# Shaping a helical minibinder against a DUF1398 protein

A lone tryptophan, the only one in the target sequence, lay on a strand among other aromatic side chains, with helices and loops completing the binding site. The target was a DUF1398 domain-containing protein from Actinomycetes.

Target sequence: MFTLAQIDELHARLGRAASLADYMRGLAAIGVVRFDSFLFDGHTEFYGDDGQRLASPAHHEVLTVAEMSDRASVVEHLRRHSDGETSYVEMSEALANSGVEKWVGDTAALTFTYRDRAGKRLLIEHVE

Starting minibinder, 91 residues: KKKKKKKKKKRKYFRKDVEESAKFIRKKLQEVYDKGTKKVRKKVKKAQKILDDAVEEILKGGKNGSIFFYEFLFKQLVNMMLRLIKKLKKQ

All structures and effects described here came from computation, and none from experiment.

The binder's third helix supplied most of the starting interface, setting Phe68, Phe69, Phe72 and Leu73 against a largely hydrophobic surface. Each mutant was made from, and compared with, the best design so far, called the reference.

## 1. Ile58 to Ser and Phe68 to Glu

Predicted affinity after Ile58 to Ser and Phe68 to Glu: sharply reduced. No reliable pose emerged. Binder Phe68 had rested against target Leu78, His81 and Met91, while Ile58, on binder helix 2, only grazed the target. Burying a carboxylate among hydrophobic groups was a likely cost, although the mutations were not separated.

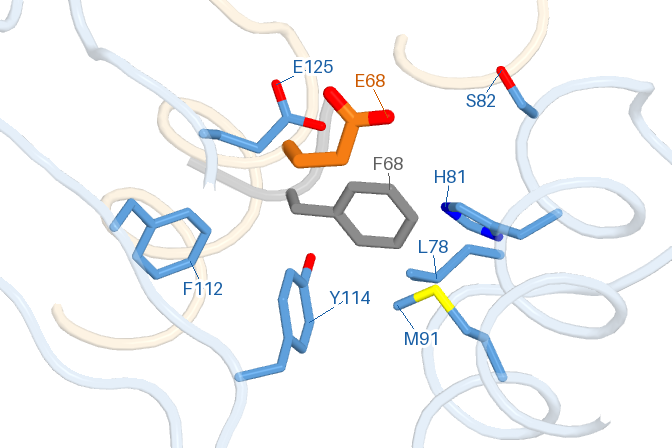
Phe68 to Glu, with the old side chain in gray, the new in orange, and target residues including Leu78, His81 and Met91 in blue. Only one of the repeated predictions is pictured each time, with dashes for its possible hydrogen bonds; the text counts only contacts that most of the models share.

## 2. Ala54 to Glu and Phe69 to Gly

The mutant pairing Ala54 to Glu with Phe69 to Gly looked like a long step backward in the prediction, and could not be placed with confidence. Binder Phe69 had contacted target Leu20, Phe112 and Val127. Glycine offers no side chain and tends to destabilize helices, but the new charge on binder helix 2 may also have hurt.

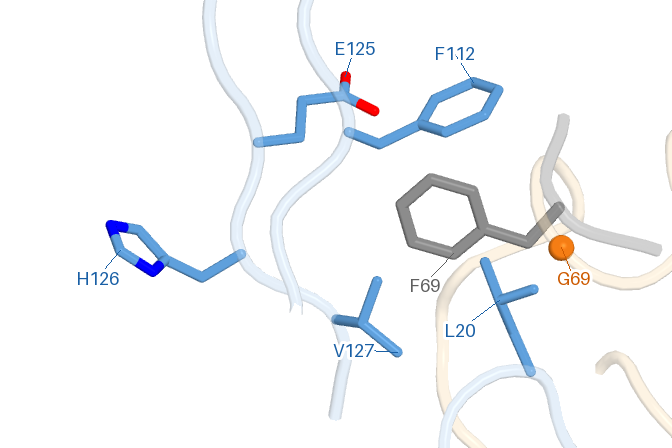
Phe69 to Gly, overlaid on the earlier design's pose, near target Leu20, Phe112 and Val127.

## 3. Met80 to Ala

For Met80 to Ala, the computed verdict was unfavorable. From helix 3, the methionine had spanned target Asp8, His11 and Ala12, whereas alanine reached only Asp8. Binder Phe72 also lost target Thr44, and binder Leu73 lost target Leu20. The long side chain apparently helped seat the helix.

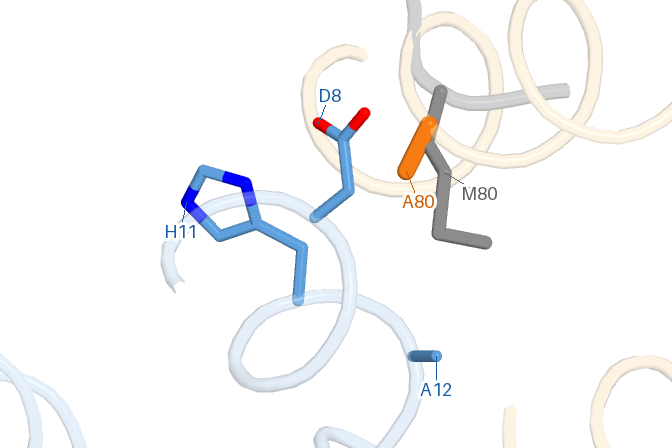
Met80 to Ala beside target Asp8, His11 and Ala12.

## 4. Leu73 to Phe

What Leu73 to Phe did to predicted binding was weaken it greatly. Leucine had fitted against target Leu14, Leu20 and Tyr23. The ring gave up Leu20 and reached target His11 and Gly15, while binder Phe69 lost target Phe112 and binder Met80 lost His11. The extra bulk probably disturbed the packing of its neighbors on helix 3.

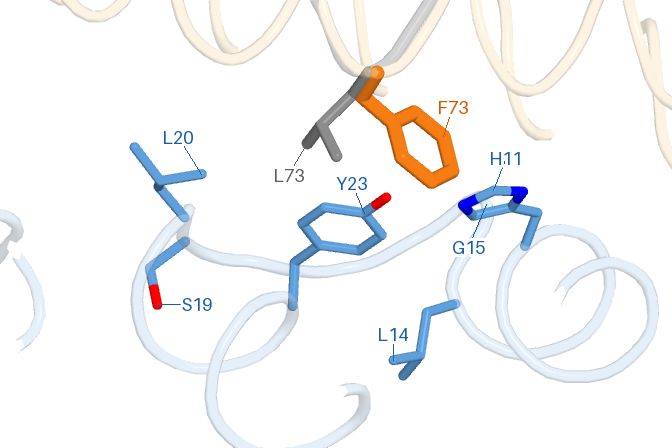
Leu73 to Phe among target His11, Leu14, Leu20 and Tyr23.

## 5. Ala54 to Leu and Lys75 to Phe

As a result of Ala54 to Leu and Lys75 to Phe, modelled affinity fell steeply, leaving no trustworthy pose. Binder Lys75 had hydrogen-bonded to target Tyr88, which a phenylalanine side chain cannot do. Leucine might also have crowded target Leu14 and Gly15, which the alanine had just brushed.

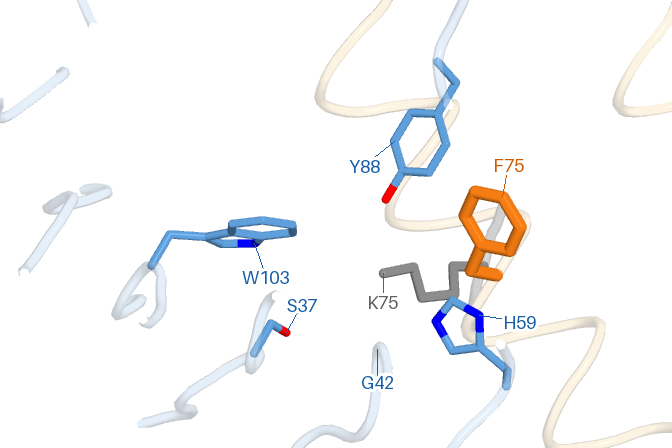
Lys75 to Phe near target His59, Tyr88 and Trp103.

## 6. Tyr70 to Trp and Phe72 to Trp

Tyr70 to Trp with Phe72 to Trp was worth a look, because it improved predicted binding. Binder Trp70 settled against target Leu20, which tyrosine had scarcely reached. Binder Trp72 kept target Tyr23, Phe35 and Thr44, exchanged Ser37 for Phe46 and Trp103, and hydrogen-bonded to Thr44, a bond that binder Gln76 lost.

An indole offers a broad face and an NH donor, which plausibly suited an aromatic pocket containing a threonine. Neither mutation could be credited alone, and both entered the reference.

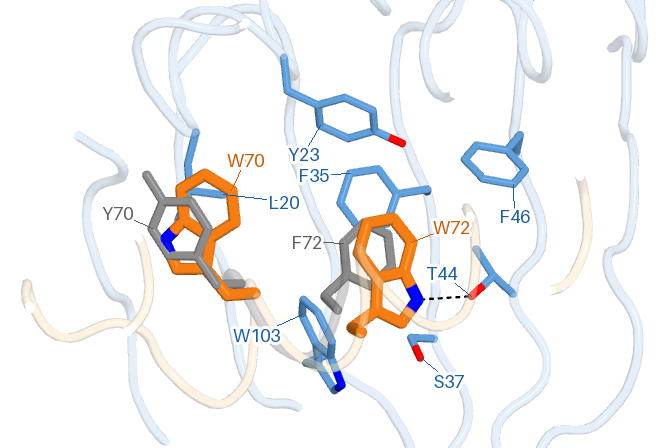
Tyr70 to Trp and Phe72 to Trp with target Leu20, Tyr23, Phe35, Thr44, Phe46 and Trp103.

## 7. Ser66 to Arg

Expected affinity after Ser66 to Arg: improved. In the binder loop before helix 3, serine had made only glancing contact with target Leu20. Arginine lay against that leucine and hydrogen-bonded to the backbone of target His126, suggesting the value of a long chain with a polar tip. Arg66 was carried forward.

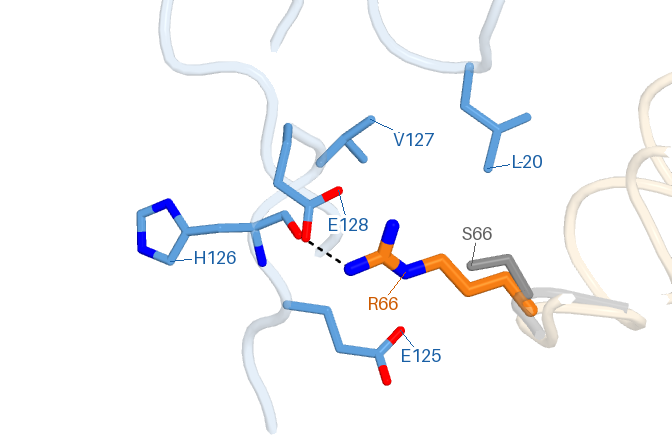
Ser66 to Arg near target Leu20, Glu125 and His126.

## 8. Trp70 to Val

Honestly, the Trp70 to Val mutant looked like a step backward in the model. Valine lost the contact with target Leu20 and found no lasting replacement, while binder Ile67 and Phe68 lost target His81. A short, branched side chain seemed unable to bridge the gap, so Trp70 stayed.

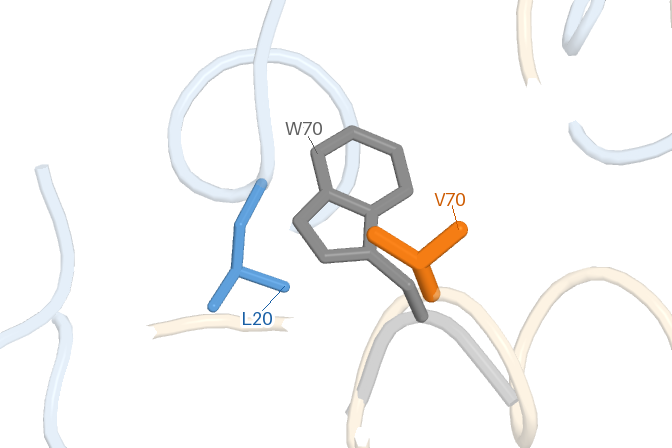
Trp70 to Val beside target Leu20.

## 9. Lys8 to His and Glu71 to Trp

For Lys8 to His with Glu71 to Trp, the predicted verdict was strongly unfavorable. Binder position 8 made no stable target contact in either form. Binder Glu71 had hydrogen-bonded to target His81 and leaned on His81 and Tyr88, but tryptophan retained only Tyr88. Losing that polar pairing was the likelier cause, and contacts gained elsewhere did not compensate.

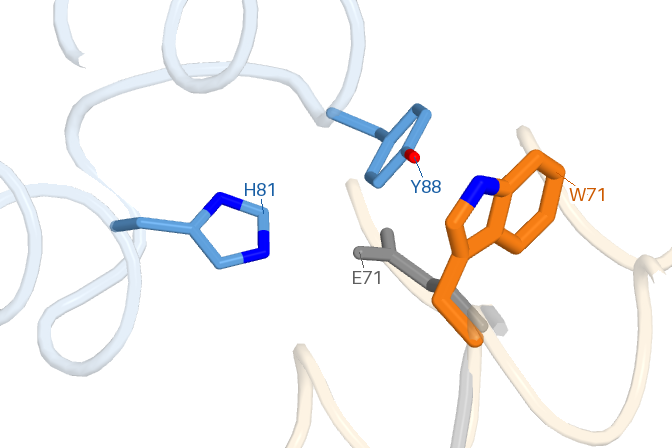
Glu71 to Trp with target His81 and Tyr88.

## 10. Lys10 to Arg

What Lys10 to Arg did to computed binding was leave it about as it was. On helix 1, lysine had skimmed target Ser82 and Asp83, and arginine touched target Gly84 instead. Exchanging long cations at the rim seemed to matter little, and the reference kept Lys10.

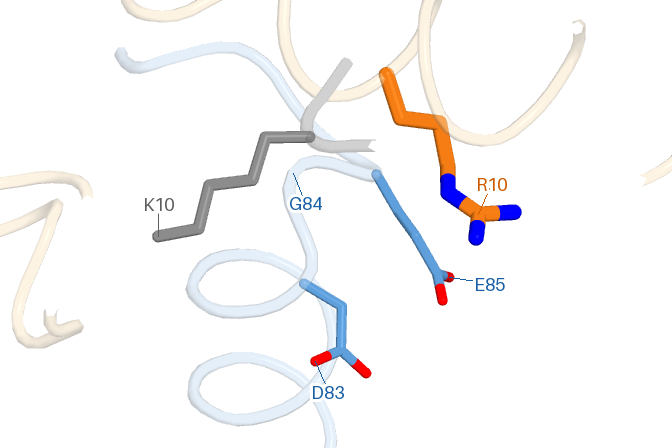
Lys10 to Arg, with the old binder overlaid on the new pose, near target Asp83, Gly84 and Glu85.

## 11. Lys6 to Arg and Glu57 to Asn

Following Lys6 to Arg and Glu57 to Asn, predicted affinity roughly held. Neither residue at binder position 6 engaged the target steadily. On helix 2, Glu57 had lain against target Leu14, Gly15 and Ala17; asparagine kept Gly15 and hydrogen-bonded to the backbone of Leu14 and Ala17. Those bonds may merely have replaced bonds to water. Neither mutation was retained.

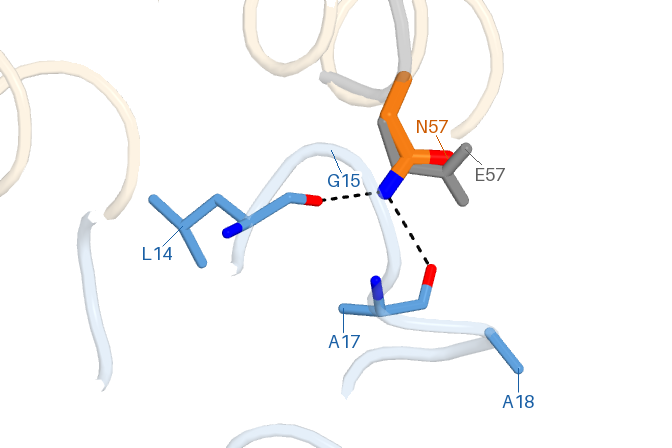
Glu57 to Asn beside target Leu14, Gly15 and Ala17.

## 12. Tyr13 to Asn and Met80 to His

Tyr13 to Asn with Met80 to His was worth a look, because it impaired modelled binding. On helix 1, asparagine gave up the tyrosine's packing against target Glu85, Thr86 and Ser87. Binder His80 hydrogen-bonded to the backbone of target Asp8 but lost target His11 and Ala12. This echoed Met80 to Ala, though either mutation could have contributed.

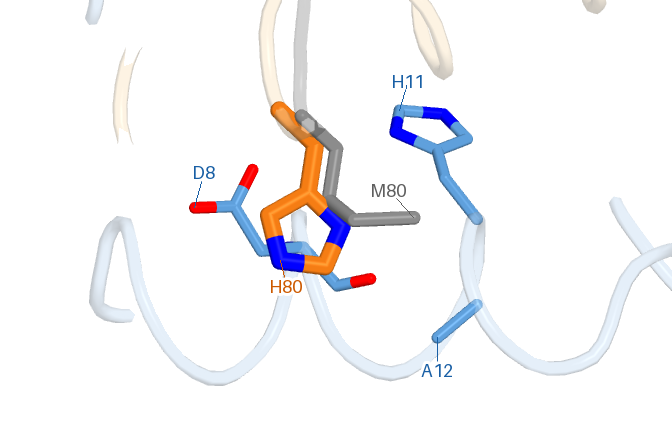
Met80 to His beside target Asp8, His11 and Ala12.

## 13. Ala54 to Tyr and Met80 to Leu

Computed affinity after Ala54 to Tyr and Met80 to Leu: reduced. Binder Tyr54 made fuller contact with target Leu14 and Gly15, and binder Leu80 kept target Asp8 and Ala12 but missed His11. Binder Arg66 also lost target Leu20 and His126. Either the bulky ring or leucine's shorter reach may have shifted the fit.

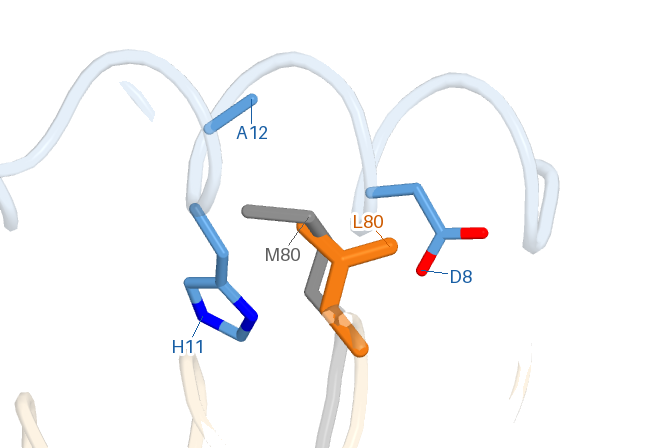
Met80 to Leu beside target Asp8, His11 and Ala12.

## 14. Phe69 to Tyr and Asn79 to Asp

The mutant combining Phe69 to Tyr and Asn79 to Asp looked like an improvement in the prediction. Binder Tyr69 kept target Leu20, Trp103 and Phe112, left Tyr23 and Phe35, and hydrogen-bonded to target Tyr114 and Glu125. Its hydroxyl apparently suited the polar groups bordering this hydrophobic patch.

Binder Asp79 preserved the hydrogen bond to target His59 and added packing against it. Meanwhile, binder Arg66 moved from target Leu20 and His126 to bond with target Ser82 and the Leu78 backbone. The gain could not be apportioned, and both mutations joined the reference.

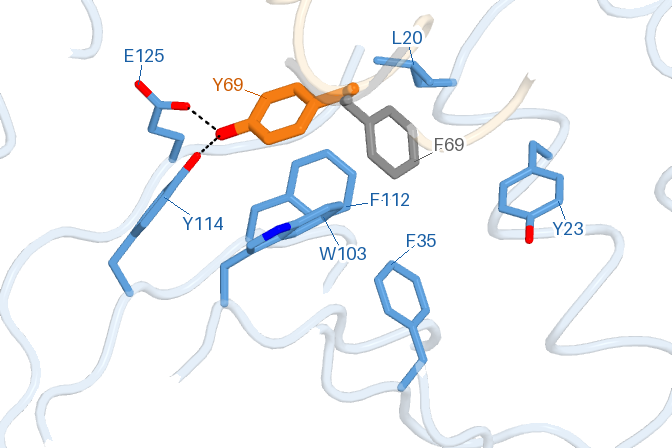
Phe69 to Tyr among target Trp103, Phe112, Tyr114 and Glu125.

## 15. Tyr13 to Ala

For Tyr13 to Ala, the modelled verdict was neutral. The ring had covered target Thr86 and Ser87, while alanine made no persistent contact. This rim packing appeared dispensable, hinting that Met80 to His had been the costlier part of mutant 12. The reference kept Tyr13.

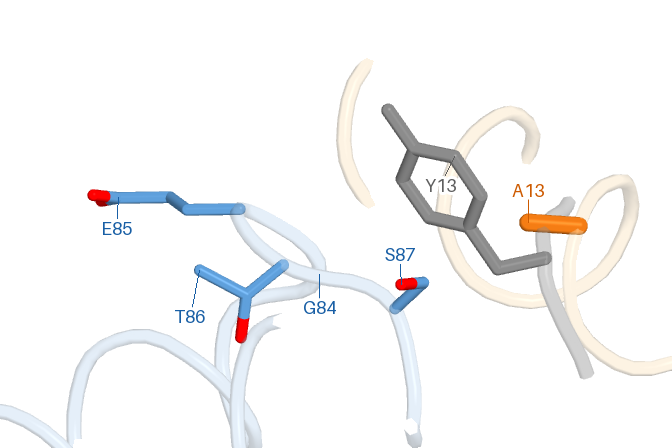
Tyr13 to Ala near target Thr86 and Ser87.

## 16. Lys10 to Arg and Phe68 to Met

What Lys10 to Arg and Phe68 to Met did to predicted binding was leave it essentially unchanged. Arginine preserved the lysine's hydrogen bond to the backbone of target Ser82. Methionine kept target Tyr88, Met91 and Trp103 while losing His81 and Leu95, so a flexible hydrophobic chain seemed an adequate substitute for the ring. Neither mutation was adopted.

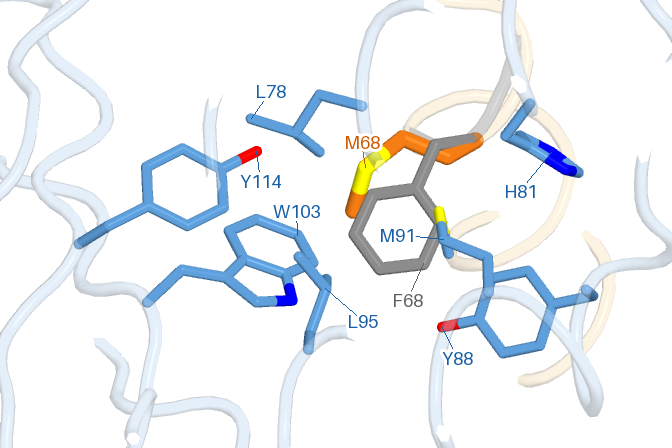
Phe68 to Met among target His81, Tyr88, Met91, Leu95 and Trp103.

## 17. Tyr69 to Leu and Trp72 to Gln

As a result of Tyr69 to Leu and Trp72 to Gln, expected affinity dropped sharply, and no dependable pose remained. Both binder rings had contacted target Trp103 and made hydrogen bonds nearby. Removing them together probably dismantled the core of the interface, though their separate shares remained unknown.

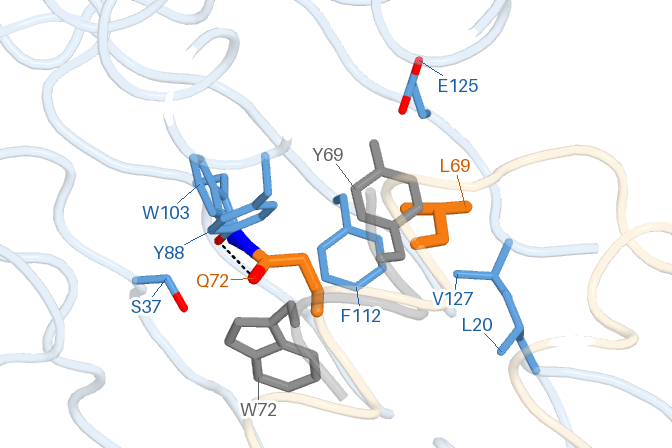
Tyr69 to Leu and Trp72 to Gln near target Leu20, Ser37, Trp103 and Phe112.

## The resulting design

The best design overall was mutant 14, carrying Ser66 to Arg, Phe69 to Tyr, Tyr70 to Trp, Phe72 to Trp and Asn79 to Asp. Its predicted binding was far better than at the start, and its interface was modelled with confidence.

Final sequence: KKKKKKKKKKRKYFRKDVEESAKFIRKKLQEVYDKGTKKVRKKVKKAQKILDDAVEEILKGGKNGRIFYWEWLFKQLVDMMLRLIKKLKKQ

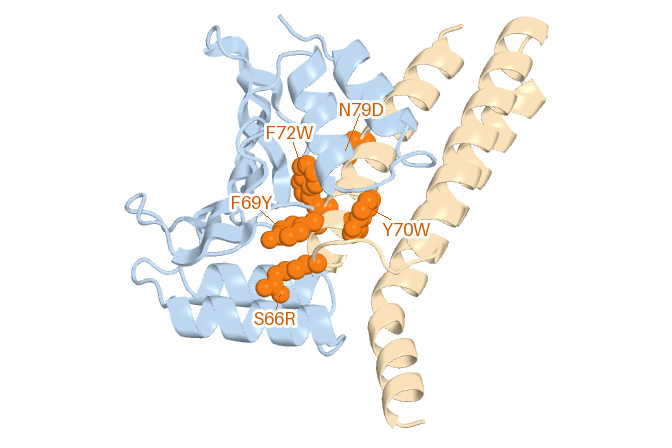
The final complex, with the target in pale blue, the binder in pale orange, and side chains that differ from the start as orange spheres.

## What the target wanted

The predictions favored an aromatic core on binder helix 3, with rings that could also form hydrogen bonds: Tyr69 toward target Tyr114 and Glu125, and Trp72 toward target Thr44, both touching target Trp103. Around these, they preferred phenylalanine or methionine at binder position 68, a broad ring at 70, leucine at 73 and methionine at 80.

The favored polar support came from a long arginine at binder position 66 and from binder Glu71, Lys75 and Asp79 facing target His81, Tyr88 and His59, although those three positions were never varied alone. Binder positions 6, 10, 13 and 57 tolerated some change.

The predictions argued against shortening binder residues 70 or 80 and against enlarging 73. With less certainty, since the mutations came in pairs, they also disfavored a negative charge at 68, loss of the rings at 69 and 72, aromatic replacements at 71 or 75, and larger side chains at 54.